Reshaping an antibody interface against the copper chaperone PCu(A)C

The starting design was an antibody Fv that sat against the strands and neighbouring loops of the bacterial copper chaperone PCu(A)C, holding on mainly through CDR-H3 and CDR-L1. The structures and binding effects described here are a prediction model's plausible estimates, and none was measured.

Target sequence: MKTSVVLLFTILLFSGCGDEPKKNPPQKSESDKIKNWARPGVQGQMSGAYFVYKNPLSSADTLISVYSPQAMMTQIHESYTTEDGLAGMREKKEIVVHSDETLVLKQGGLHVMLMNLKKDLSENDSVEVALEFTKAGTVKLKLPVKNNK

Starting design: VH: EVQLVQSGAEVKKPGASVKVSCKASGYTDTFLYVHWVRQAPGQGLEWIGGIRPSSGRAKYRQKFQGRVTMTADTSTSTVYMELSSLRSEDTAVYYCAREVYPDPDGNSLWEITVWGQGTLVTVSS VL: DVQVTQSPSSLSASVGDRVTITCRSSQSLSIINIIPEFSWYLHKPGKAPQLLIYEVSKRASGVPDRFSGSGSGTDFTLTISSLQPEDFATYYCMQKYGSTITFGQGTKVEIK

This is the structural model for those sequences.
């Protein structure tokens, strides 16, 4: 059974921001909270994928495209909330990641949108994502399909 | 099934340039990189660089930066590598190699799988 | 620059022998959720290189079961469990890290 969007927002709000001076840094890879995952989904529909990625370079890099063989089309989207409390999404065509910065894709923020899934995605599946950076080149990720926590 | 056919052997003098072509027959995904790799006599394989045909973006090994240019013509399914300021140590067989999806042991991302036949470039005075 | 050291540089073996070839990388590939891009190729003179193993341990299509790959971090191994006449060739490991691809220097497998 799919979890509600409300539960997903609640999980994000409990990230322990008072104890950490910064956003979820990659050095806590064994956190109680899974950061690298993809949603289940039905063939022909959409799903989302999330991850953290630290720029390993001593200079800024730019994420310029994403690709997944599990979807007909992939884009980076940004979720946002208006001052009136209305939810929306916009495509991000490029994302700059500065030296020592961690790119964070999470519910309620940036995410990979997997459009027109080629097959169903279930909990025992994985989603593969290729990230294209201007300097690092292609970085390939394997993201477990998980129900929302 | 993709096959890669390269242009014929070249003999060049030091200081000249050479441009090697690599034409794909069959389906190719222009998002996937085409790489150039060379083998000098008695030496191993050496990566030169790669190009994403859909965008025309290329990346080169630092050693070749400034002397190599890679271009793509997606309308003819052809990629080119031009190496300038040739030296005798540039004598080698030059291969193009294309990323394709490796067969179905359950992995759906691409690898460098298909190679051209090689182009011998001889640089001699 | 990533460096990859392959050993041995050559070996002599008989048909039926078990052959082991190793590569050591100057950069670790053990990064959570990043697919390790480490491969093995076979190369015979006058022929194009042939992919044998990708992602450390996955056999490419049409590659016989006698070829296997293993490893993690910086250390990687190609094993041929029972050498066949067609396996006498030069073998290369290949690592992709960041924007660069690096080959090992090769291992020539010769008939004893």
């Amino acid at each position: 059974m799919k979890t509600s969007v409300v539960l997903l927002f609640t999980i994000l709000l409990f990230s322990g921001c008072g104890d950490e001076p910064k956003k979820n840094p990659p050095q806590k890879s064994e956190s109680d909270k899974i950061k690298n995952w993809a949603r289940p989904g039905v063939q022909g529909q959409m799903s989302g994928a999330y991850f953290v990625y630290k720029n390993p370079l001593s200079s800024a890099d730019t994420l310029i495209s994403v690709y997944s063989p599990q979807a007909m089309m992939t884009q980076i989207h940004e979720s946002y909330t208006t001052e009136d409390g209305l939810a929306g999404m916009r495509e991000k065509k490029e994302i700059v990641v500065h030296s020592d910065e961690t790119l964070v894709l999470k519910q309620g923020g940036l995410h990979v949108m997997l459009m027109n899934l080629k097959k169903d995605l279930s909990e025992n599946d994985s989603v593969e994502v290729a990230l294209e950076f201007t300097k690092a080149g292609t970085v390939k990720l394997k993201l477990p399909v998980k129900n929302n926590k | 099934e993709v096959q890669l056919v390269q242009s014929g052997a070249e003999v060049k003098k030091p200081g000249a340039s050479v441009k090697v072509s690599c034409k794909a027959s069959g389906y190719t995904d222009t998002f996937l990189y085409v790489h150039w790799v060379r083998q000098a006599p008695g030496q191993g394989l050496e990566w030169i660089g790669g190009i994403r045909p859909s965008s025309g973006r290329a990346k080169y090994r630092q050693k070749f930066q400034g002397r190599v240019t890679m271009t793509a013509d997606t309308s003819t399914s052809t990629v080119y590598m031009e190496l300038s300021s040739l030296r005798s140590e540039d004598t080698a067989v030059y291969y193009c190699a294309r990323e394709v999806y490796p067969d179905p042991d359950g992995n759906s991302l691409w690898e460098i799988t298909v190679w051209g036949q090689g182009t011998l470039v001889t640089v001699s005075s | 620059d990533v460096q990859v050291t392959q050993s041995p540089s050559s070996l002599s073996a008989s048909v039926g022998d078990r052959v082991t070839i190793t590569c050591r990388s100057s950069q670790s590939l053990s990064i959570i959720n990043i697919i390790p891009e480490f491969s093995w190729y076979l190369h015979k003179p006058g022929k194009a290189p042939q992919l044998l193993i990708y992602e450390v341990s996955k056999r490419a299509s049409g590659v016989p079961d006698r070829f296997s790959g293993s490893g993690s971090g910086t250390d990687f191994t190609l094993t041929i469990s029972s050498l066949q006449p067609e396996d006498f060739a030069t073998y290369y490991c290949m690592q992709k890290y960041g924007s660069t691809i690096t080959f090992g220097q090769g291992t020539k497998v010769e008939i004893k």

Binder residues carry H: or L: for the heavy or light chain, and unprefixed residues belong to the target. Numbering runs sequentially along each chain.

The interface centred on Lys140. H:Leu109, H:Trp110 and L:Ile35 lay against it, the latter two also making backbone hydrogen bonds to it, while H:Glu111 and L:Glu37 formed salt bridges with its charged tip. L:Asn33 extended the backbone pairing to Lys142. Nearby, H:Tyr101 rested on Tyr67, and H:Tyr33 and H:Arg52 engaged Glu132. This design was the first reference, meaning the best so far, on which each trial was built and against which it was compared.

Trial 1, H:K59N, left predicted binding about the same. The CDR-H2 lysine had only skimmed the stretch from Glu132 to Gly137, and asparagine just reached Thr134, so there was probably little to lose. Lysine stayed.

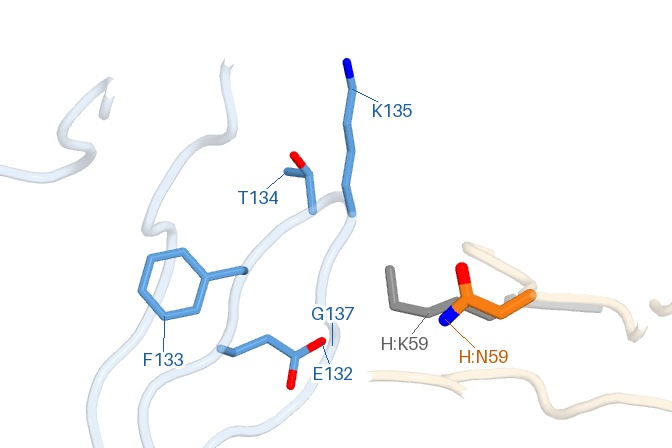
H:K59N beside Glu132, Thr134 and Lys135, with the old side chain gray, the new one orange and target residues blue. Here and below, any dashes link polar atoms that lie close in one sampled model; a bond that most other predictions lack is treated as absent in the text.

Trial 2 combined H:Y33K, H:L109K, L:I32T and L:S99F, for a large predicted loss. The variant could not be placed reliably, so its contacts were unknown. H:Leu109 had nestled among Pro69, Glu128, Ala130 and Lys140, where a new positive charge might be unwelcome, and H:Tyr33 had hydrogen-bonded to Glu132. L:Ile32 had brushed Asn36, and L:Ser99 had paired with the Ala136 backbone. No single substitution could be blamed, and all were dropped.

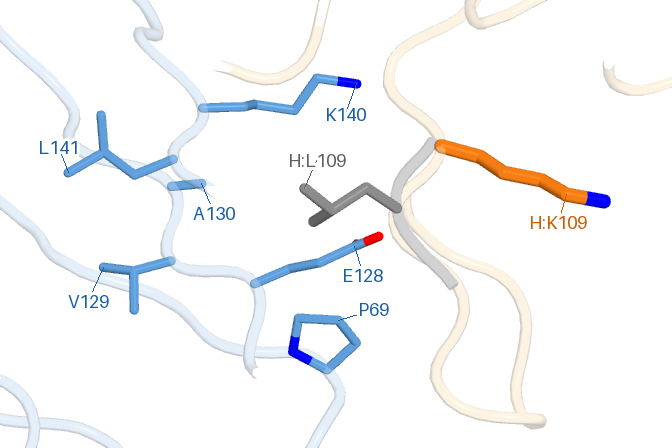
H:L109K among Pro69, Glu128, Ala130 and Lys140.

In trial 3, H:W110S was predicted to diminish binding. The indole had covered Tyr67, Ala130 and Lys140, and with serine no dependable binding geometry emerged. In this background, at least, that broad nonpolar surface seemed to help seat CDR-H3. Tryptophan was retained.

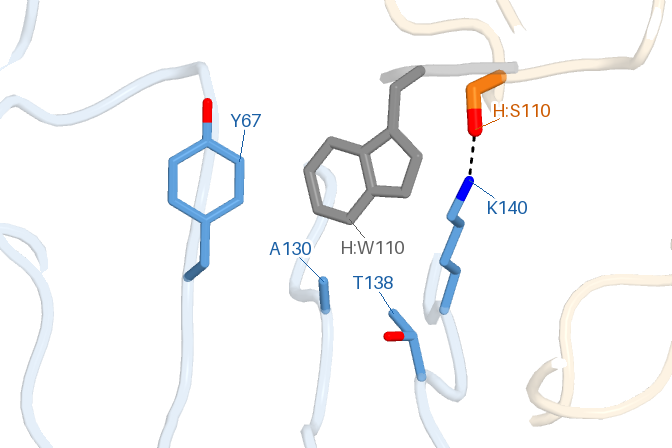
H:W110S with Tyr67, Ala130, Thr138 and Lys140.

Trial 4 paired H:S108N with L:G98L and gave a predicted gain. Asparagine grazed Pro69 and Glu128 much as serine had. In CDR-L3, however, a glycine that scarcely met Ala136 became a leucine lying against Pro56. That hydrophobic contact was the likelier explanation, although neither substitution was tested alone. Both entered the new reference.

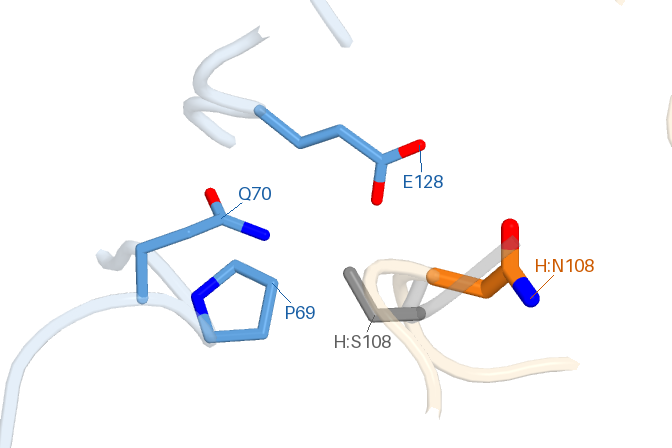
H:S108N near Pro69, Gln70 and Glu128.

L:I35K, in trial 5, was expected to hurt badly. Isoleucine had fitted against Glu128, Lys140, Leu141 and Lys142 while pairing with the Lys140 backbone, whereas the lysine variant had no trustworthy placement. Losing the branched hydrophobe probably unsettled this strand contact, and a positive charge between target lysines may have added to the cost. The reference stood.

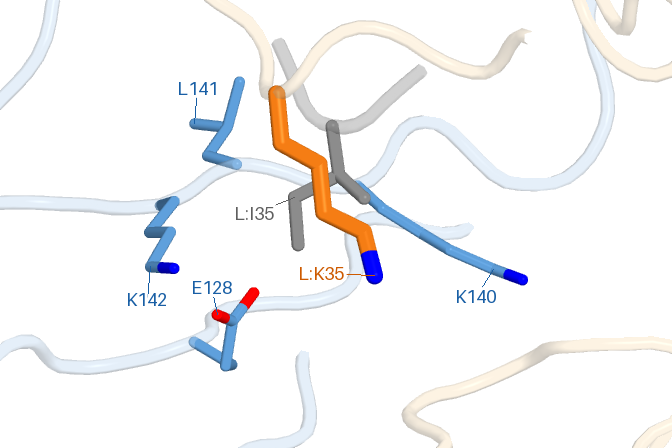
L:I35K with Glu128, Lys140, Leu141 and Lys142.

Trial 6 introduced H:F31T, H:R52Y, L:N33Y and L:E55R, and was predicted to diminish binding sharply. H:Tyr52 still met Glu132 but could not replace arginine's salt bridge, and H:Thr31 lost phenylalanine's faint contacts. L:Tyr33 lay against Asn36 and Pro144 and kept the backbone pairing with Lys142, but gave up asparagine's other hydrogen bonds. Those polar losses may have outweighed the additions, which included salt bridges from L:Arg55 to Glu128, replacing a like-charge pair, and from H:Glu99 to Lys140. The set was discarded.

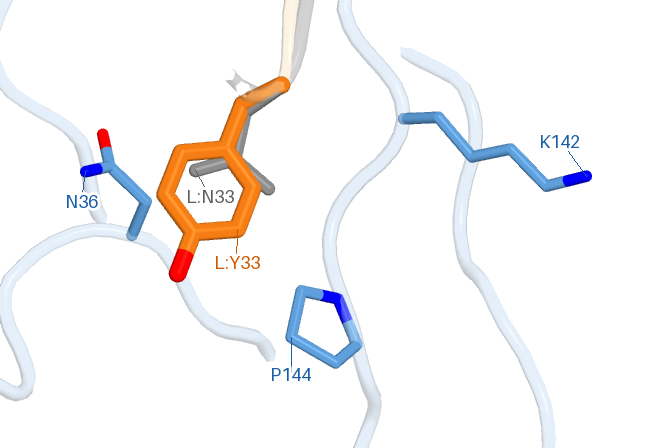
L:N33Y beside Asn36, Lys142 and Pro144.

Trial 7 brought together H:R52K, H:N107D, H:N108T and H:W110S, with no appreciable predicted change. The Glu132 salt bridge and the indole packing disappeared, but H:Ser110 kept the backbone hydrogen bond to Lys140, and H:Asp107 kept the one to Gln70. H:Thr108 remained peripheral, and H:Arg57 settled against Thr134. The contacts did not explain why H:W110S was tolerated here when it had been costly alone. Nothing was carried forward.

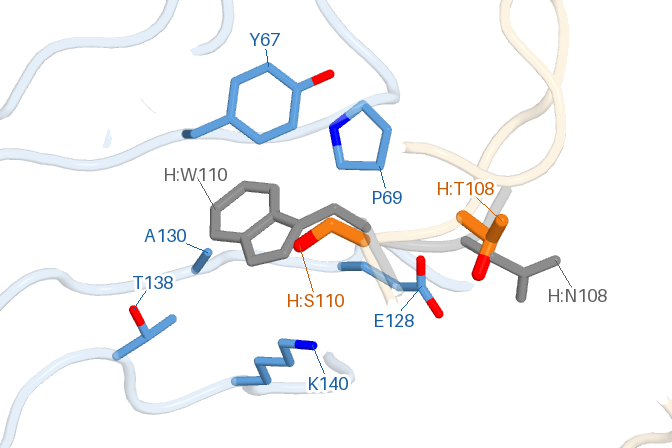
H:W110S and H:N108T with Tyr67, Pro69, Glu128, Ala130 and Lys140.

In trial 8, L:L98M was expected neither to help nor to hurt. Methionine preserved the Pro56 contact and also reached Leu57 and Ala136. Either hydrophobic side chain apparently served this loop adequately, and leucine stayed.

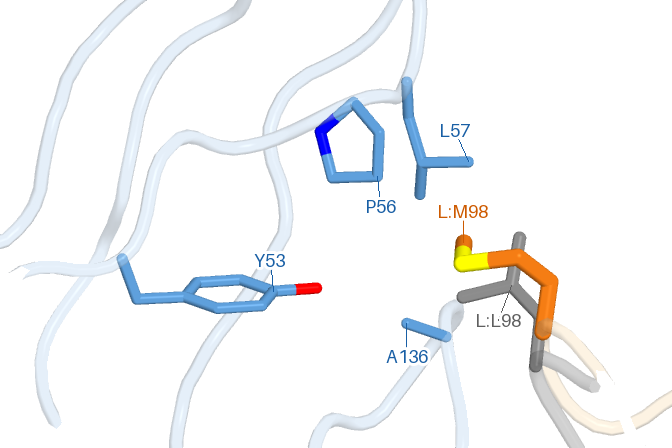
L:L98M near Tyr53, Pro56, Leu57 and Ala136.

Trial 9, H:N108L, produced a predicted loss. Leucine pressed against Pro69 and Glu128, which asparagine had only brushed, but its neighbour H:Leu109 lost its packing against Glu128. Hydrogen bonds from H:Lys59 to the Lys135 backbone and from the L:Asn33 side chain to the Lys142 backbone also went. The closer local fit seemed to come at the expense of the wider interface, so asparagine remained.

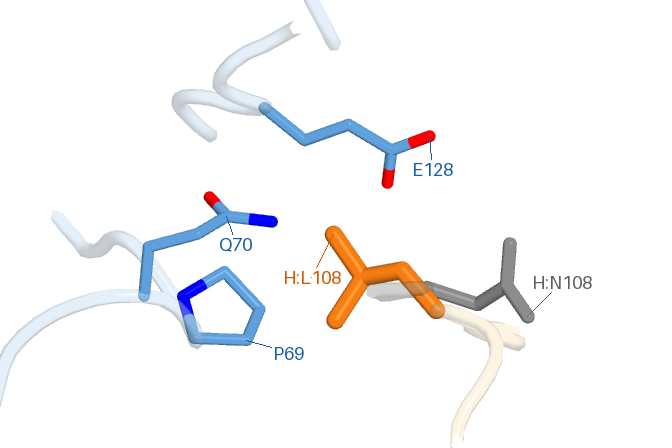
H:N108L beside Pro69, Gln70 and Glu128.

L:I35Q and L:E37Y, together in trial 10, were predicted to diminish binding greatly and were not kept. No reliable complex emerged. The pair removed both the isoleucine packed along the strand and a carboxylate that had bridged to Lys140. Their effects could not be separated, but alongside trial 5 the result suggested that L:35 needed a hydrophobic side chain.

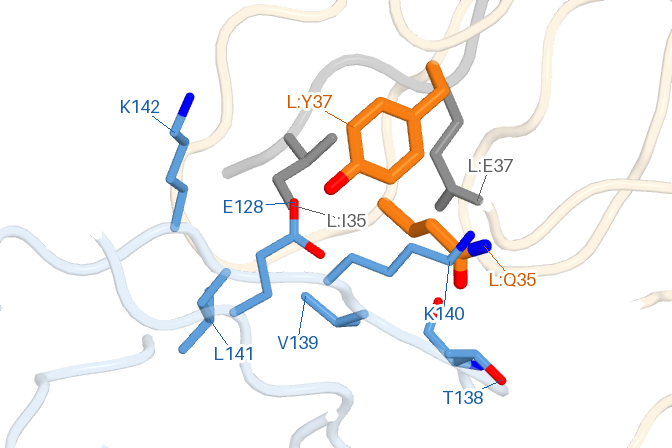
L:I35Q and L:E37Y laid onto the earlier design's pose, with Glu128, Thr138, Lys140 and Lys142.

Trial 11 comprised H:F31R, H:R57F, L:E37D and L:S99Y, and was expected to hurt. H:Arg31 reached Ile64, H:Phe57 met Lys135, and L:Tyr99 traded serine's hydrogen bond to the Thr138 backbone for packing against Leu57, Lys135 and Ala136. Meanwhile the shorter L:Asp37 lost the Lys140 salt bridge, H:Trp110 lost its backbone bond to that lysine, and H:Tyr101 no longer rested on Tyr67. The binder appeared to have exchanged central contacts for peripheral ones, and the reference was unchanged.

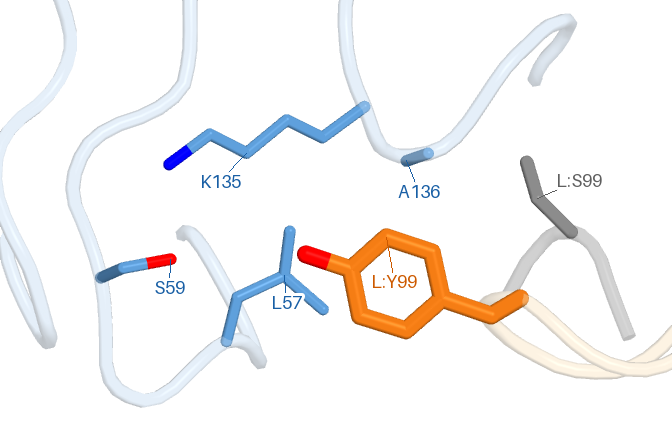
L:S99Y near Leu57, Lys135 and Ala136, with the old binder laid onto the new pose.

With H:K59R in trial 12, predicted binding held level. In this reference the lysine hydrogen-bonded to the Lys135 backbone, and arginine did the same while adding some packing. As in trial 1, the position seemed permissive, and lysine was kept.

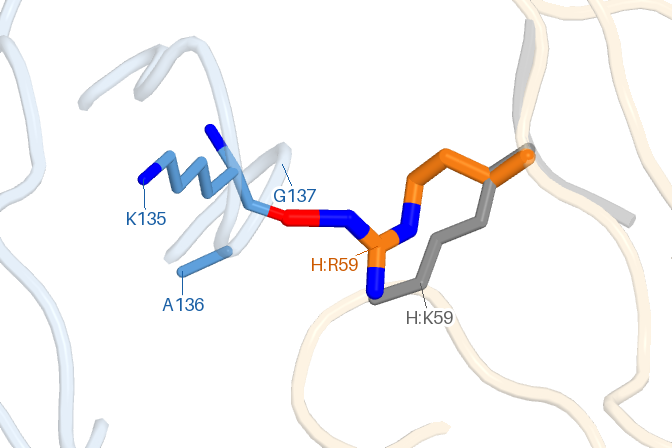
H:K59R beside Lys135, Ala136 and Gly137.

Trial 13 coupled H:R52Q with L:L98D and suffered a large predicted loss. Glutamine stayed against Glu132 without a salt bridge, while aspartate left Pro56 and only grazed Leu57 and Ala136. Losing either the complementary charge or the hydrophobic contact could have contributed. Both substitutions were dropped.

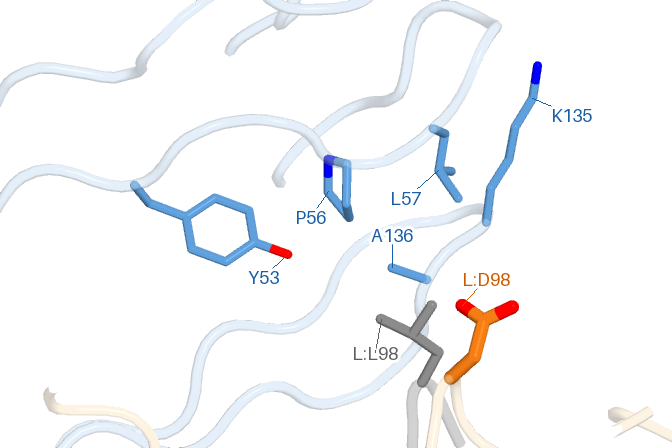
L:L98D with Tyr53, Pro56, Leu57 and Ala136.

In trial 14, L:N33S was predicted to boost binding. Serine kept the hydrogen bond and packing with Asn36 and the backbone pairing with Lys142, losing only asparagine's side-chain bond to the Lys142 backbone. The contacts alone did not explain the gain, though a smaller residue may have sat more easily against the strand. This became the reference.

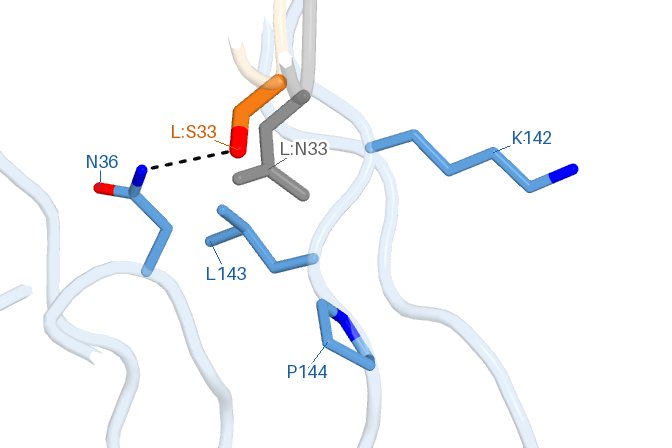
L:N33S beside Asn36, Lys142, Leu143 and Pro144.

Trial 15 combined H:R52K, H:N108T, L:I32E and L:S33G, for a predicted gain. Glycine gave up the Asn36 contacts but preserved the Lys142 pairing, suggesting that the main chain mattered most there. H:Lys52 kept a positive charge loosely near Glu132 without the salt bridge, while H:Thr108 and L:Glu32 made only glancing contacts, like their predecessors. No new contact clearly accounted for the improvement, and all four substitutions were carried forward together.

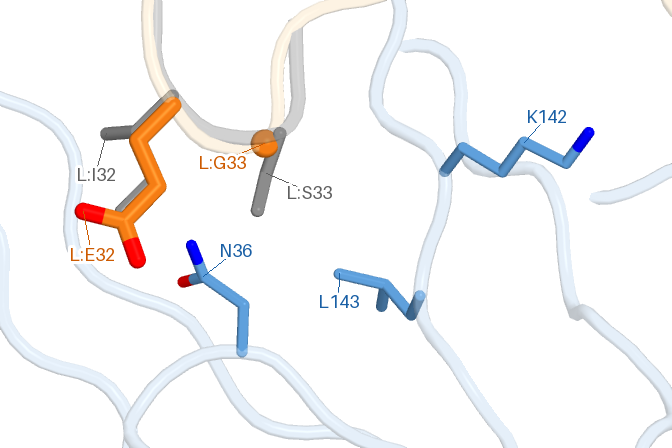
L:S33G and L:I32E near Asn36, Lys142 and Leu143.

That design was the best overall, with a large predicted gain over the start and a confidently modelled interface. Its net substitutions were H:R52K, H:S108T, L:I32E, L:N33G and L:G98L.

Final design: VH: EVQLVQSGAEVKKPGASVKVSCKASGYTDTFLYVHWVRQAPGQGLEWIGGIKPSSGRAKYRQKFQGRVTMTADTSTSTVYMELSSLRSEDTAVYYCAREVYPDPDGNTLWEITVWGQGTLVTVSS VL: DVQVTQSPSSLSASVGDRVTITCRSSQSLSIEGIIPEFSWYLHKPGKAPQLLIYEVSKRASGVPDRFSGSGSGTDFTLTISSLQPEDFATYYCMQKYLSTITFGQGTKVEIK

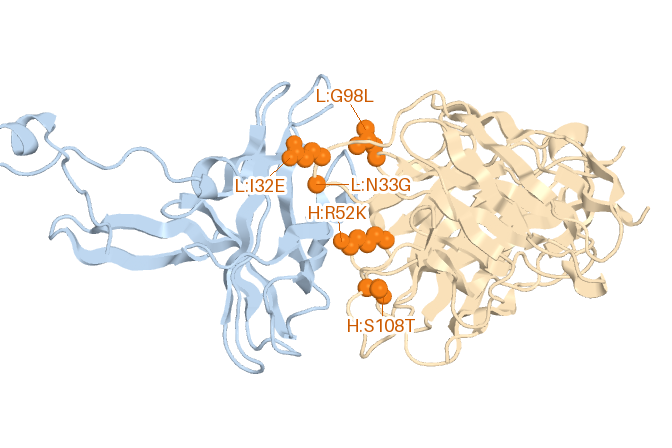
The whole final complex, with the target pale blue, the binder pale orange and side chains that differ from the start as orange spheres.

Taken together, the predictions favored a binder that paired the CDR-L1 backbone with Lys140 and Lys142 and surrounded Lys140 with hydrophobic and acidic groups. That meant isoleucine at L:35, leucine at H:109, preferably tryptophan at H:110, and glutamates at L:37 and H:111. Around this core they favored a small residue at L:33, leucine or methionine at L:98 against Pro56, a modest polar residue at H:108, and probably a positive charge at H:52 near Glu132, while H:59 tolerated variation. The things to avoid were polar or charged replacements at the hydrophobic positions, bulk at L:33, and added peripheral packing that disturbed the central contacts, although several of these preferences rested on substitutions made only in combination.